The target was the CDC48 N-terminal subdomain domain-containing protein from Thermoproteaceae.

Target sequence: MSEGKPSESKPARKLLIPSFLTPSGIRPEEKRERRERRLRIRRRSDVDEGKAKMNPETMKELEIRDKVEVVLVGGGSRERRYVFTVIPSEDVPRNEVWCNEEEMRRLGVADNSIATVRAPRE

Starting minibinder sequence: PIDFDKLDDAVIYNIAESYFKRNGLSFDAFMKAIGADDAVDFSDEQWQQLRDFLKKYYLAENN

Here is the predicted structure of the unmutated complex.
């Protein structure tokens, strides 16, 4: 948008005195129980019910071994949490998780929806 | 009333996508405006920007 006028903006920012070695000060990370990531759900016929395919590098980043917890939004916009047995597959893009098409349809989960993915707690 | 701060990001995305679709708005344009290419890669700040957008416009629509 926009090109109203080629006027010179007055920069009024960046006047802060540079921080010395002071870090931002606060504890760096307060939630380290489990790593999680948002991935796109793809509904696939080549994934069995109860299973999910994931990229192995994404599994490594999230510390996922054999099971994955997935937060899904089903019919009626209800948040639901599921645990699937994970199958590593290099065919799966790093930003996707592949789930069974019929299972997702029964749950009302749309293709290309966003899911939160993480290792299950204990 | 919906408390967007308590909902998981997956739910926030689902609500936002439906809102943009039924109002003929481009979610891609929103993402560019906040500096993102894809919601799977949103930072915590970008998720909060989306929540703030919904607090302002989605709630107003439901009045």
């Amino acid at each position: 948008m926009s090109e109203g006028k080629p006027s010179e903006s007055k920069p009024a920012r960046k006047l802060l005195i540079p921080s010395f070695l002071t870090p931002s000060g606060i504890r760096p990370e307060e939630k380290r129980e489990r790593r999680e990531r948002r991935l796109r759900i793809r509904r696939r016929s080549d994934v069995d019910e109860g299973k999910a395919k994931m990229n192995p590098e994404t599994m490594k980043e999230l510390e996922i071994r054999d099971k994955v917890e997935v937060v899904l939004v089903g019919g009626g916009s209800r948040e639901r949490r599921y645990v699937f047995t994970v199958i590593p597959s290099e065919d799966v893009p790093r930003n996707e998780v592949w789930c069974n098409e019929e299972e997702m349809r029964r749950l009302g989960v749309a293709d290309n929806s966003i899911a939160t993915v993480r290792a299950p707690r204990e | 009333p919906i408390d967007f701060d308590k909902l998981d990001d997956a739910v926030i995305y689902n609500i936002a996508e439906s809102y943009f679709k039924r109002n003929g708005l481009s979610f891609d344009a929103f993402m560019k405006a906040i500096g993102a290419d894809d919601a799977v890669d949103f930072s915590d700040e970008q998720w909060q920007q989306l929540r703030d957008f919904l607090k302002k416009y989605y709630l107003a629509e439901n009045n």

All structures and binding outcomes described here were computed, and none was measured.

The first variant changed binder residues Ala10 to Asn, Tyr13 to Asp and Glu17 to Met, all in helix 1. Ala10 had rested against target Ala115, Tyr13 had hydrogen-bonded to target Arg40 and touched Ile114, and Glu17 had no stable partner. The variant ranked far lower than the starting design and could not be placed reliably on the target. Crowding at position 10 was one possible cause.

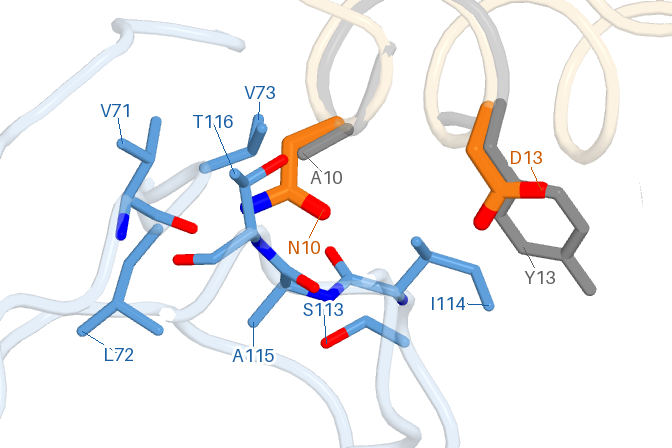
Ala10 to Asn and Tyr13 to Asp, overlaid on the starting pose near target Ile114 and Ala115, with old side chains gray, new ones orange and target residues blue. Only one of the repeated predictions is pictured each time, with dashes for its possible hydrogen bonds; the text follows the consensus of the predictions, so the two can differ.

The next variant combined Asp8 to Ser with Ala10 to Asn and Tyr13 to Asp. Asp8, just before helix 1, had touched target Val71 and hydrogen-bonded to target Thr116. Predicted affinity was far lower than at the start, again without a dependable pose. Suspicion fell on the two substitutions shared with the first variant, though neither was isolated.

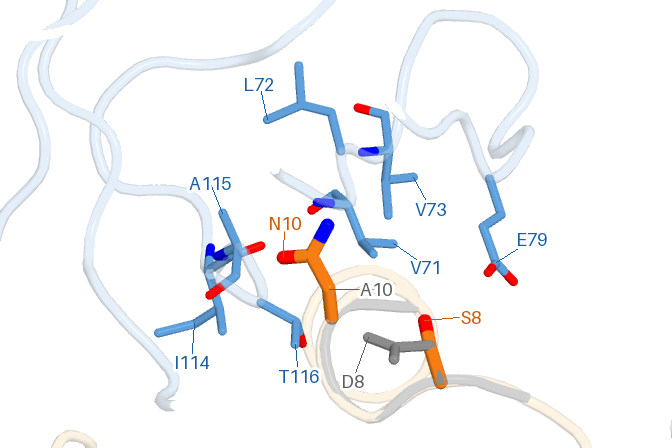
Ala10 to Asn and Asp8 to Ser, overlaid near target Val71, Ala115 and Thr116.

Ala10 to Tyr, Tyr13 to Val and Asp38 to Arg altered the same two helix contacts and a loop residue that had formed a salt bridge with target Arg40. This variant was predicted to bind far worse than the starting design, and its placement was uncertain. Arg38 on the binder may have repelled target Arg40, while tyrosine may have been too large for position 10.

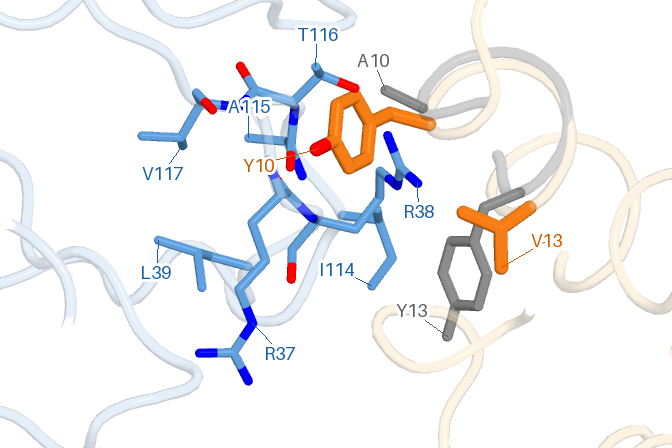
Ala10 to Tyr and Tyr13 to Val, overlaid near target Ile114 and Ala115.

Tyr13 to Asp and Glu17 to Met were then joined by Tyr57 to Asn in helix 3. Of the old residues, only Tyr13 had steadily engaged the target, at Arg40 and Ile114. The variant ranked higher and became the best design so far. Asp13 formed a salt bridge with target Arg40 while still touching Ile114, Met17 lay against target Asn112, and Asn57 made no lasting contact.

The pose also shifted: binder Asp8 left target Val71 and Thr116 for Val73, Ala10 left target Ala115, Val11 reached target Gly75, and Asp38 added packing against target Arg40. A second carboxylate at that arginine and the flexible, nonpolar methionine plausibly helped, although their shares could not be separated. Both had been present in the first variant, which suggested that Asn10 had been the liability there.

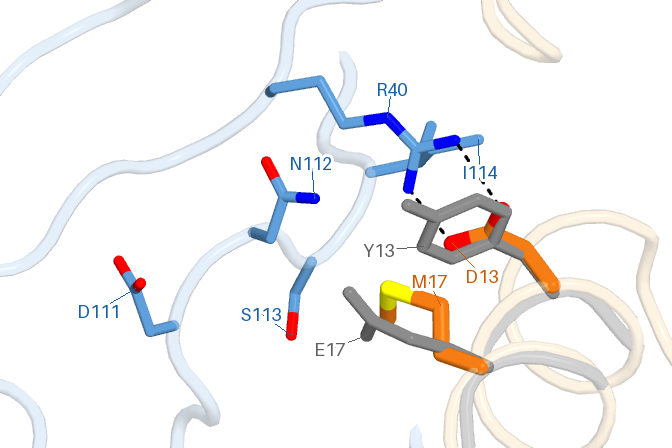
Tyr13 to Asp and Glu17 to Met near target Arg40, Asn112 and Ile114, with the old binder overlaid on the new pose.

On this new background, Asp8 to Ile was paired with Trp47 to Leu. Asp8 had contacted target Val73, and Trp47, in helix 3, had leaned on target Ile114. The pair ranked far worse, with no clear binding mode. Leucine may have been too small to replace the indole ring, or position 8 may have needed its aspartate.

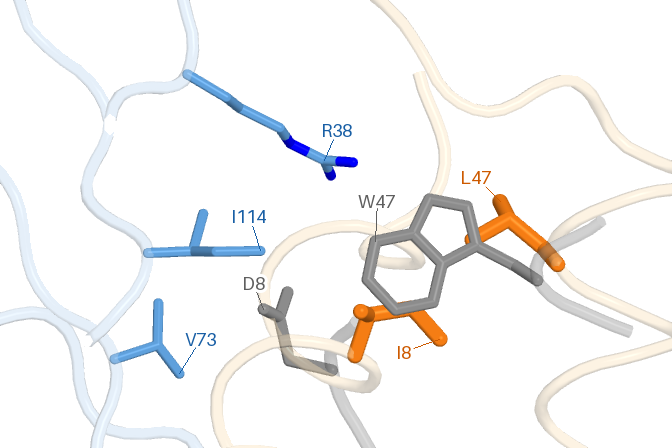
Trp47 to Leu and Asp8 to Ile, overlaid near target Val73 and Ile114.

Leu7 to Phe, Ala10 to Phe and Ala39 to Thr enlarged three residues that had only grazed the target: Leu7 at Gly75, Ala10 at Ile114, and Ala39 at Arg40 and Ile114. Predicted affinity was much lower, and no reliable pose emerged. Light contact perhaps did not mean spare room, particularly at position 10.

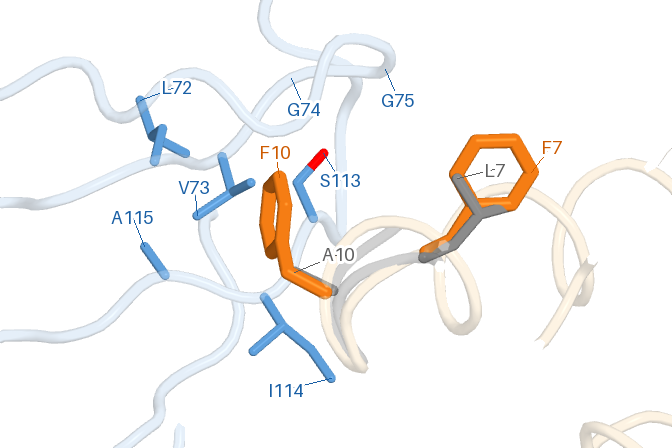
Ala10 to Phe and Leu7 to Phe, overlaid near target Gly75 and Ile114.

Another variant carried Lys6 to Ala, Ala10 to Pro and Val40 to Ala. Lys6 and Ala10 had brushed target Ser77 and Ile114, respectively, whereas the loop residue Val40 had nestled among target Arg38, Leu39, Arg40 and Ile114. It ranked far lower and had no trustworthy placement. Shortening Val40 probably removed useful packing, and proline may have disturbed the local backbone.

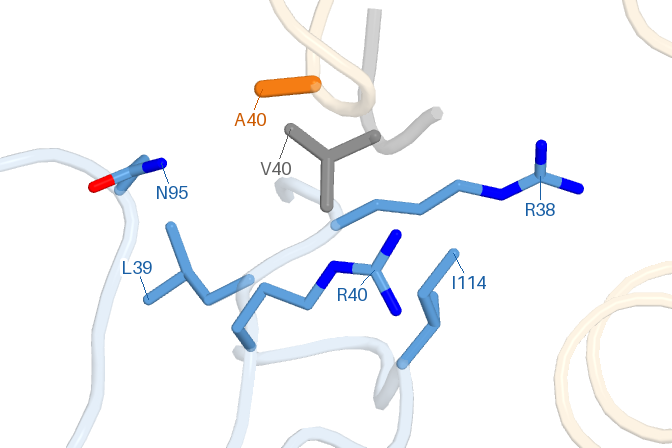
Val40 to Ala, overlaid near target Arg38, Leu39, Arg40 and Ile114.

Asp9 to Ser, Asp38 to Leu and Trp47 to Phe came next. Asp9 and Asp38 had packed against and formed salt bridges with target Arg38 and Arg40, respectively. Asp38 had also hydrogen-bonded to target Asn95, and Trp47 had touched target Ile114. The variant was predicted to bind far worse, with its pose unresolved. Removing two charge pairs was a likely cause, possibly compounded by the smaller ring at position 47.

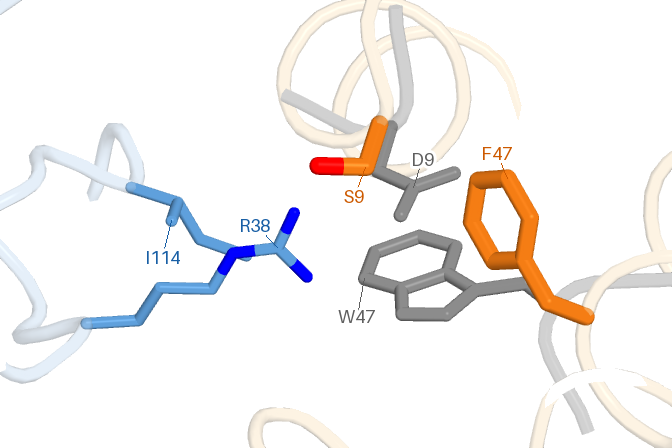
Asp9 to Ser and Trp47 to Phe, overlaid near target Arg38 and Ile114.

Met17 to Tyr and Trp47 to Asp replaced side chains that had rested on target Asn112 and Ile114, respectively. The result ranked far below the best design so far. The binder adopted a different pose, with Tyr17 against target Ile114 and Asp47 in a salt bridge with target Arg38. The new charge pair apparently did not make up for losing the original packing.

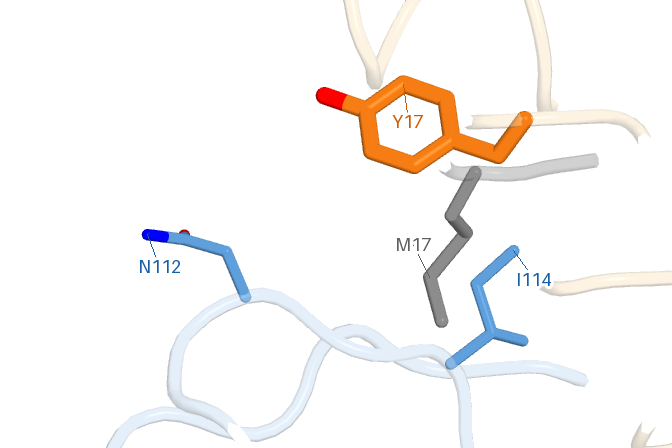
Met17 to Tyr near target Asn112 and Ile114, with the old binder overlaid on the new pose.

Lys6 to Gln, Asp8 to Pro and Asp13 to Ser were tested together. Lys6 had skimmed target Ser77, Asp8 had met target Val73, and Asp13 had engaged target Arg40 and Ile114. Predicted affinity fell sharply, and new contacts could not be assigned. Serine could not have preserved the salt bridge to target Arg40, which may have mattered alongside the rigid proline at position 8.

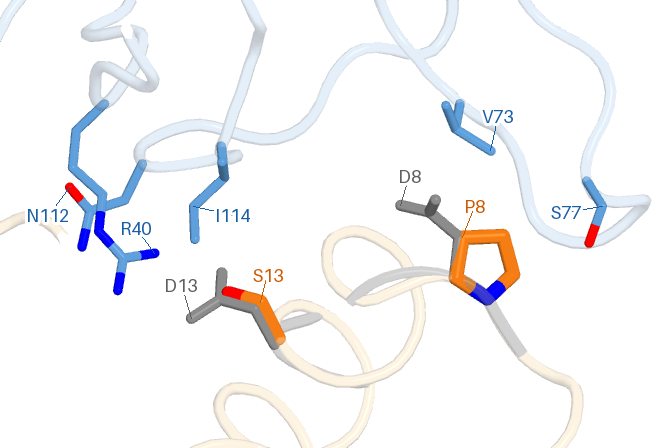
Asp13 to Ser and Asp8 to Pro, overlaid near target Arg40, Val73 and Ile114.

The following variant introduced Asn14 to Gln in helix 1, Phe27 to Tyr in helix 2 and Asp37 to Lys in a loop. Asn14 had made marginal contact with target Ala110 and Ser113, as had Phe27 with target Arg40, while Asp37 had no consistent partner. It ranked better, and all three substitutions were carried forward.

Gln14 hydrogen-bonded to target Ser113, Tyr27 still only grazed target Arg40, and Lys37 found no steady contact. Binder Asp38 lost its hydrogen bond to target Asn95. Glutamine's extra methylene plausibly brought its amide within reach of the serine, although the other two substitutions could also have contributed.

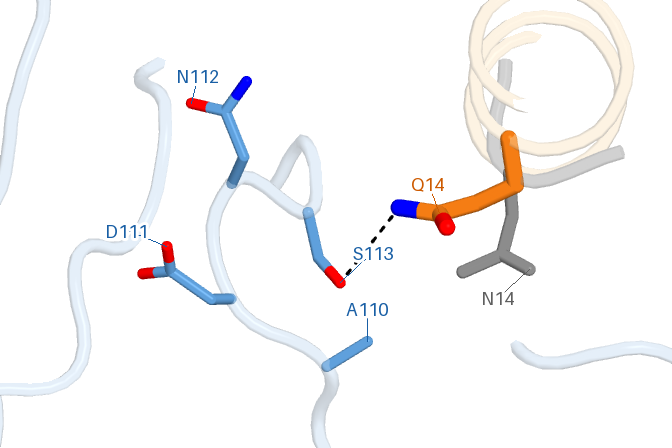
Asn14 to Gln near target Ala110 and Ser113.

Gln14 to Met and Asp38 to Gly then replaced the hydrogen-bond partner of target Ser113 and a salt-bridge partner of target Arg40. This variant ranked far lower and lacked a well-defined pose. Neither replacement offered the same polar side-chain chemistry, and glycine may also have loosened the loop.

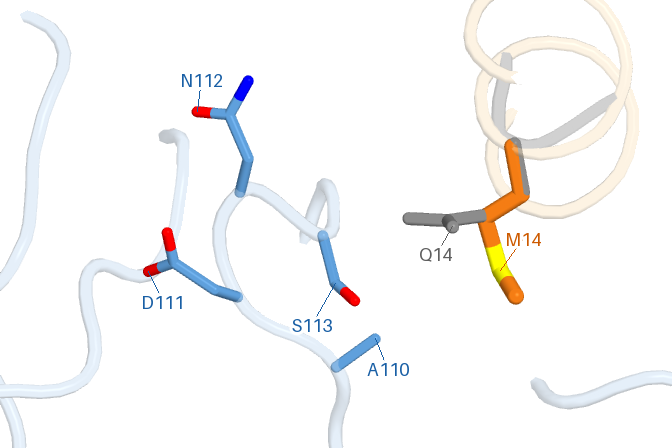
Gln14 to Met, overlaid near target Asn112 and Ser113.

Met17 to Asp, Asp38 to Arg and Val40 to Asn changed the binder's contacts with target Asn112, Arg40 and the patch around Leu39 and Ile114. Binding was predicted to be far worse, and no placement was convincing. Likely reasons included polar groups at two packing positions and a positive charge facing target Arg40.

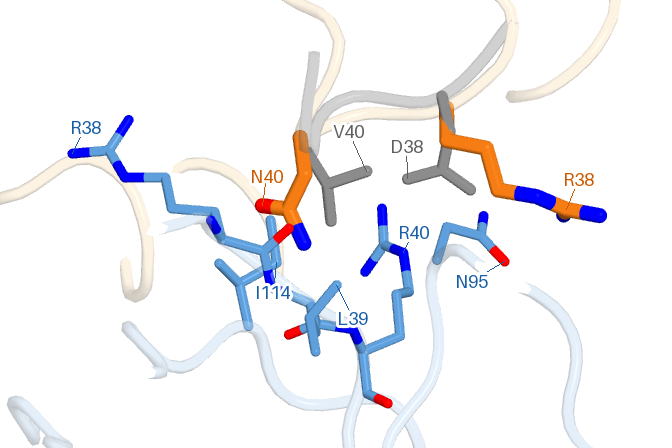
Val40 to Asn and Asp38 to Arg, overlaid near target Leu39, Arg40 and Ile114.

Val11 to Tyr and Asp38 to Trp put aromatic rings where valine had lain against target Gly74 and aspartate had paired with target Arg40. The variant ranked much worse, leaving its contacts uncertain. Bulk may have hindered the fit, but every replacement of Asp38, large or small, also removed its negative charge.

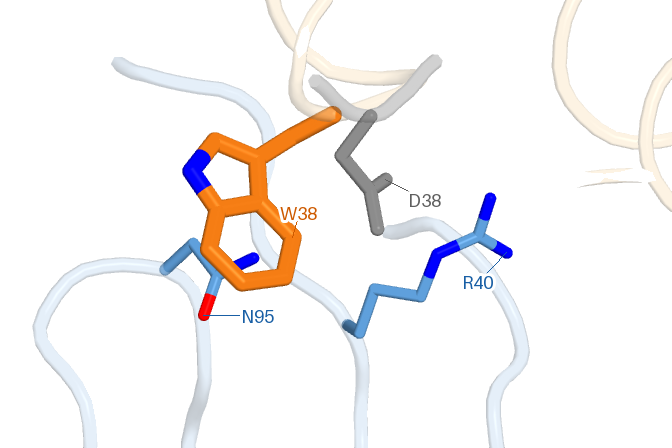
Asp38 to Trp, overlaid near target Arg40 and Asn95.

Gln14 to Glu was combined with two reversions, Met17 to Glu and Tyr27 to Phe. The outgoing residues had, in order, hydrogen-bonded to target Ser113, contacted Asn112 and brushed Arg40. Predicted affinity was far lower, with no reliable pose. Two added carboxylates near target Asp111 may have been repelled, and the methionine's packing was presumably lost.

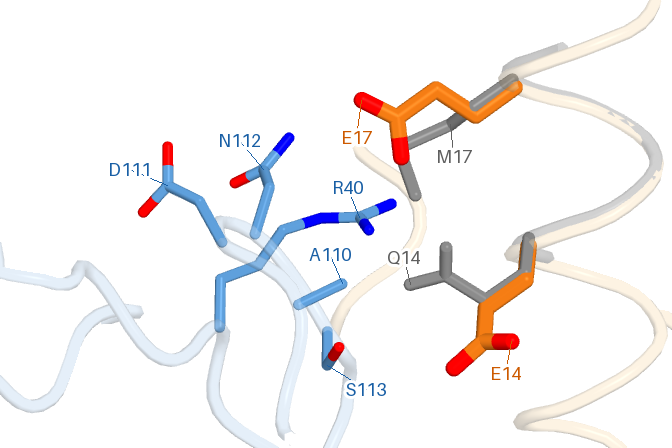
Met17 to Glu and Gln14 to Glu, overlaid near target Asp111, Asn112 and Ser113.

Asp9 to Gln, Asp13 to Trp and Ala39 to Asp altered the salt-bridge partners of target Arg38 and Arg40, plus an alanine in light contact with target Arg40 and Ile114. The variant ranked far lower and could not be positioned with confidence. The added aspartate apparently did not replace the two removed, suggesting that the location of each charge mattered.

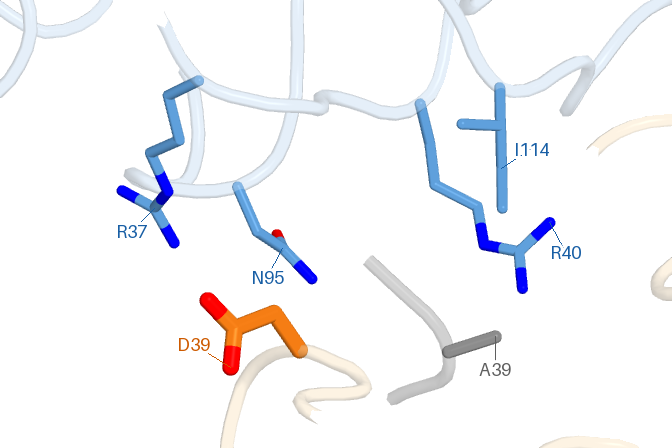
Ala39 to Asp, overlaid near target Arg40 and Ile114.

Ile12 to Val in helix 1 and Ser26 to Asp in a loop changed two binder residues without persistent target contacts. The variant ranked higher, and both substitutions were kept. Neither new residue steadily touched the target, so the contacts did not explain the gain.

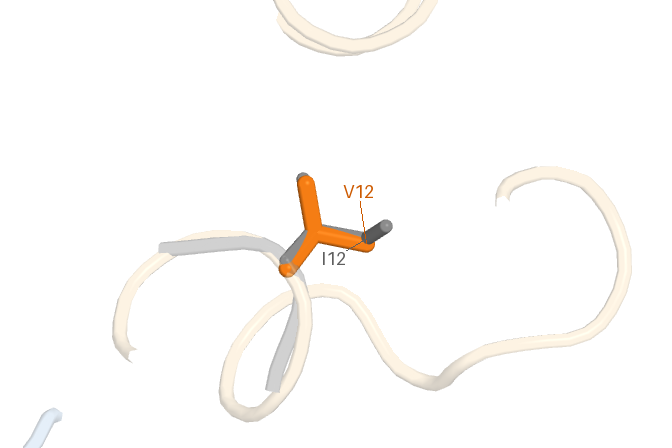
Ile12 to Val, with no target residue close enough to be drawn.

This last variant was the best overall, ranking far higher than the starting design, with a confidently predicted interface. It carried Ile12 to Val, Tyr13 to Asp, Asn14 to Gln, Glu17 to Met, Ser26 to Asp, Phe27 to Tyr, Asp37 to Lys and Tyr57 to Asn.

Final sequence: PIDFDKLDDAVVDQIAMSYFKRNGLDYDAFMKAIGAKDAVDFSDEQWQQLRDFLKKNYLAENN

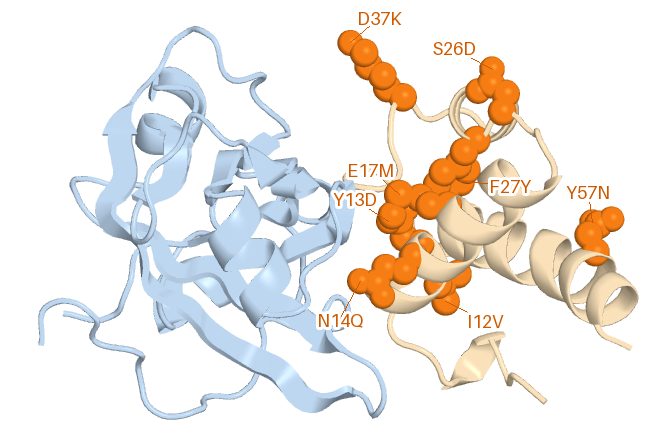
The final complex, with the target pale blue, the binder pale orange and side chains that differ from the start as orange spheres.

Overall, the predictions favored a binder that met two arginines on the target's strands with aspartates: Asp9 for target Arg38, and both Asp13 and Asp38 for target Arg40. They also favored nonpolar packing, with Val40 against target Arg38, Leu39, Arg40 and Ile114, the large Trp47 ring on target Ile114, and Met17 on target Asn112. Asp8 beside target Val73 and a neutral Gln14 within reach of target Ser113 completed the preferred surface.

The predictions disfavored enlarging binder Ala10 or Ala39, removing or reversing the interface's negative charges, shrinking Val40 or Trp47 or making them polar, and placing acids at positions 14 and 17. Because every variant held several substitutions, these preferences remained inferences from combined changes.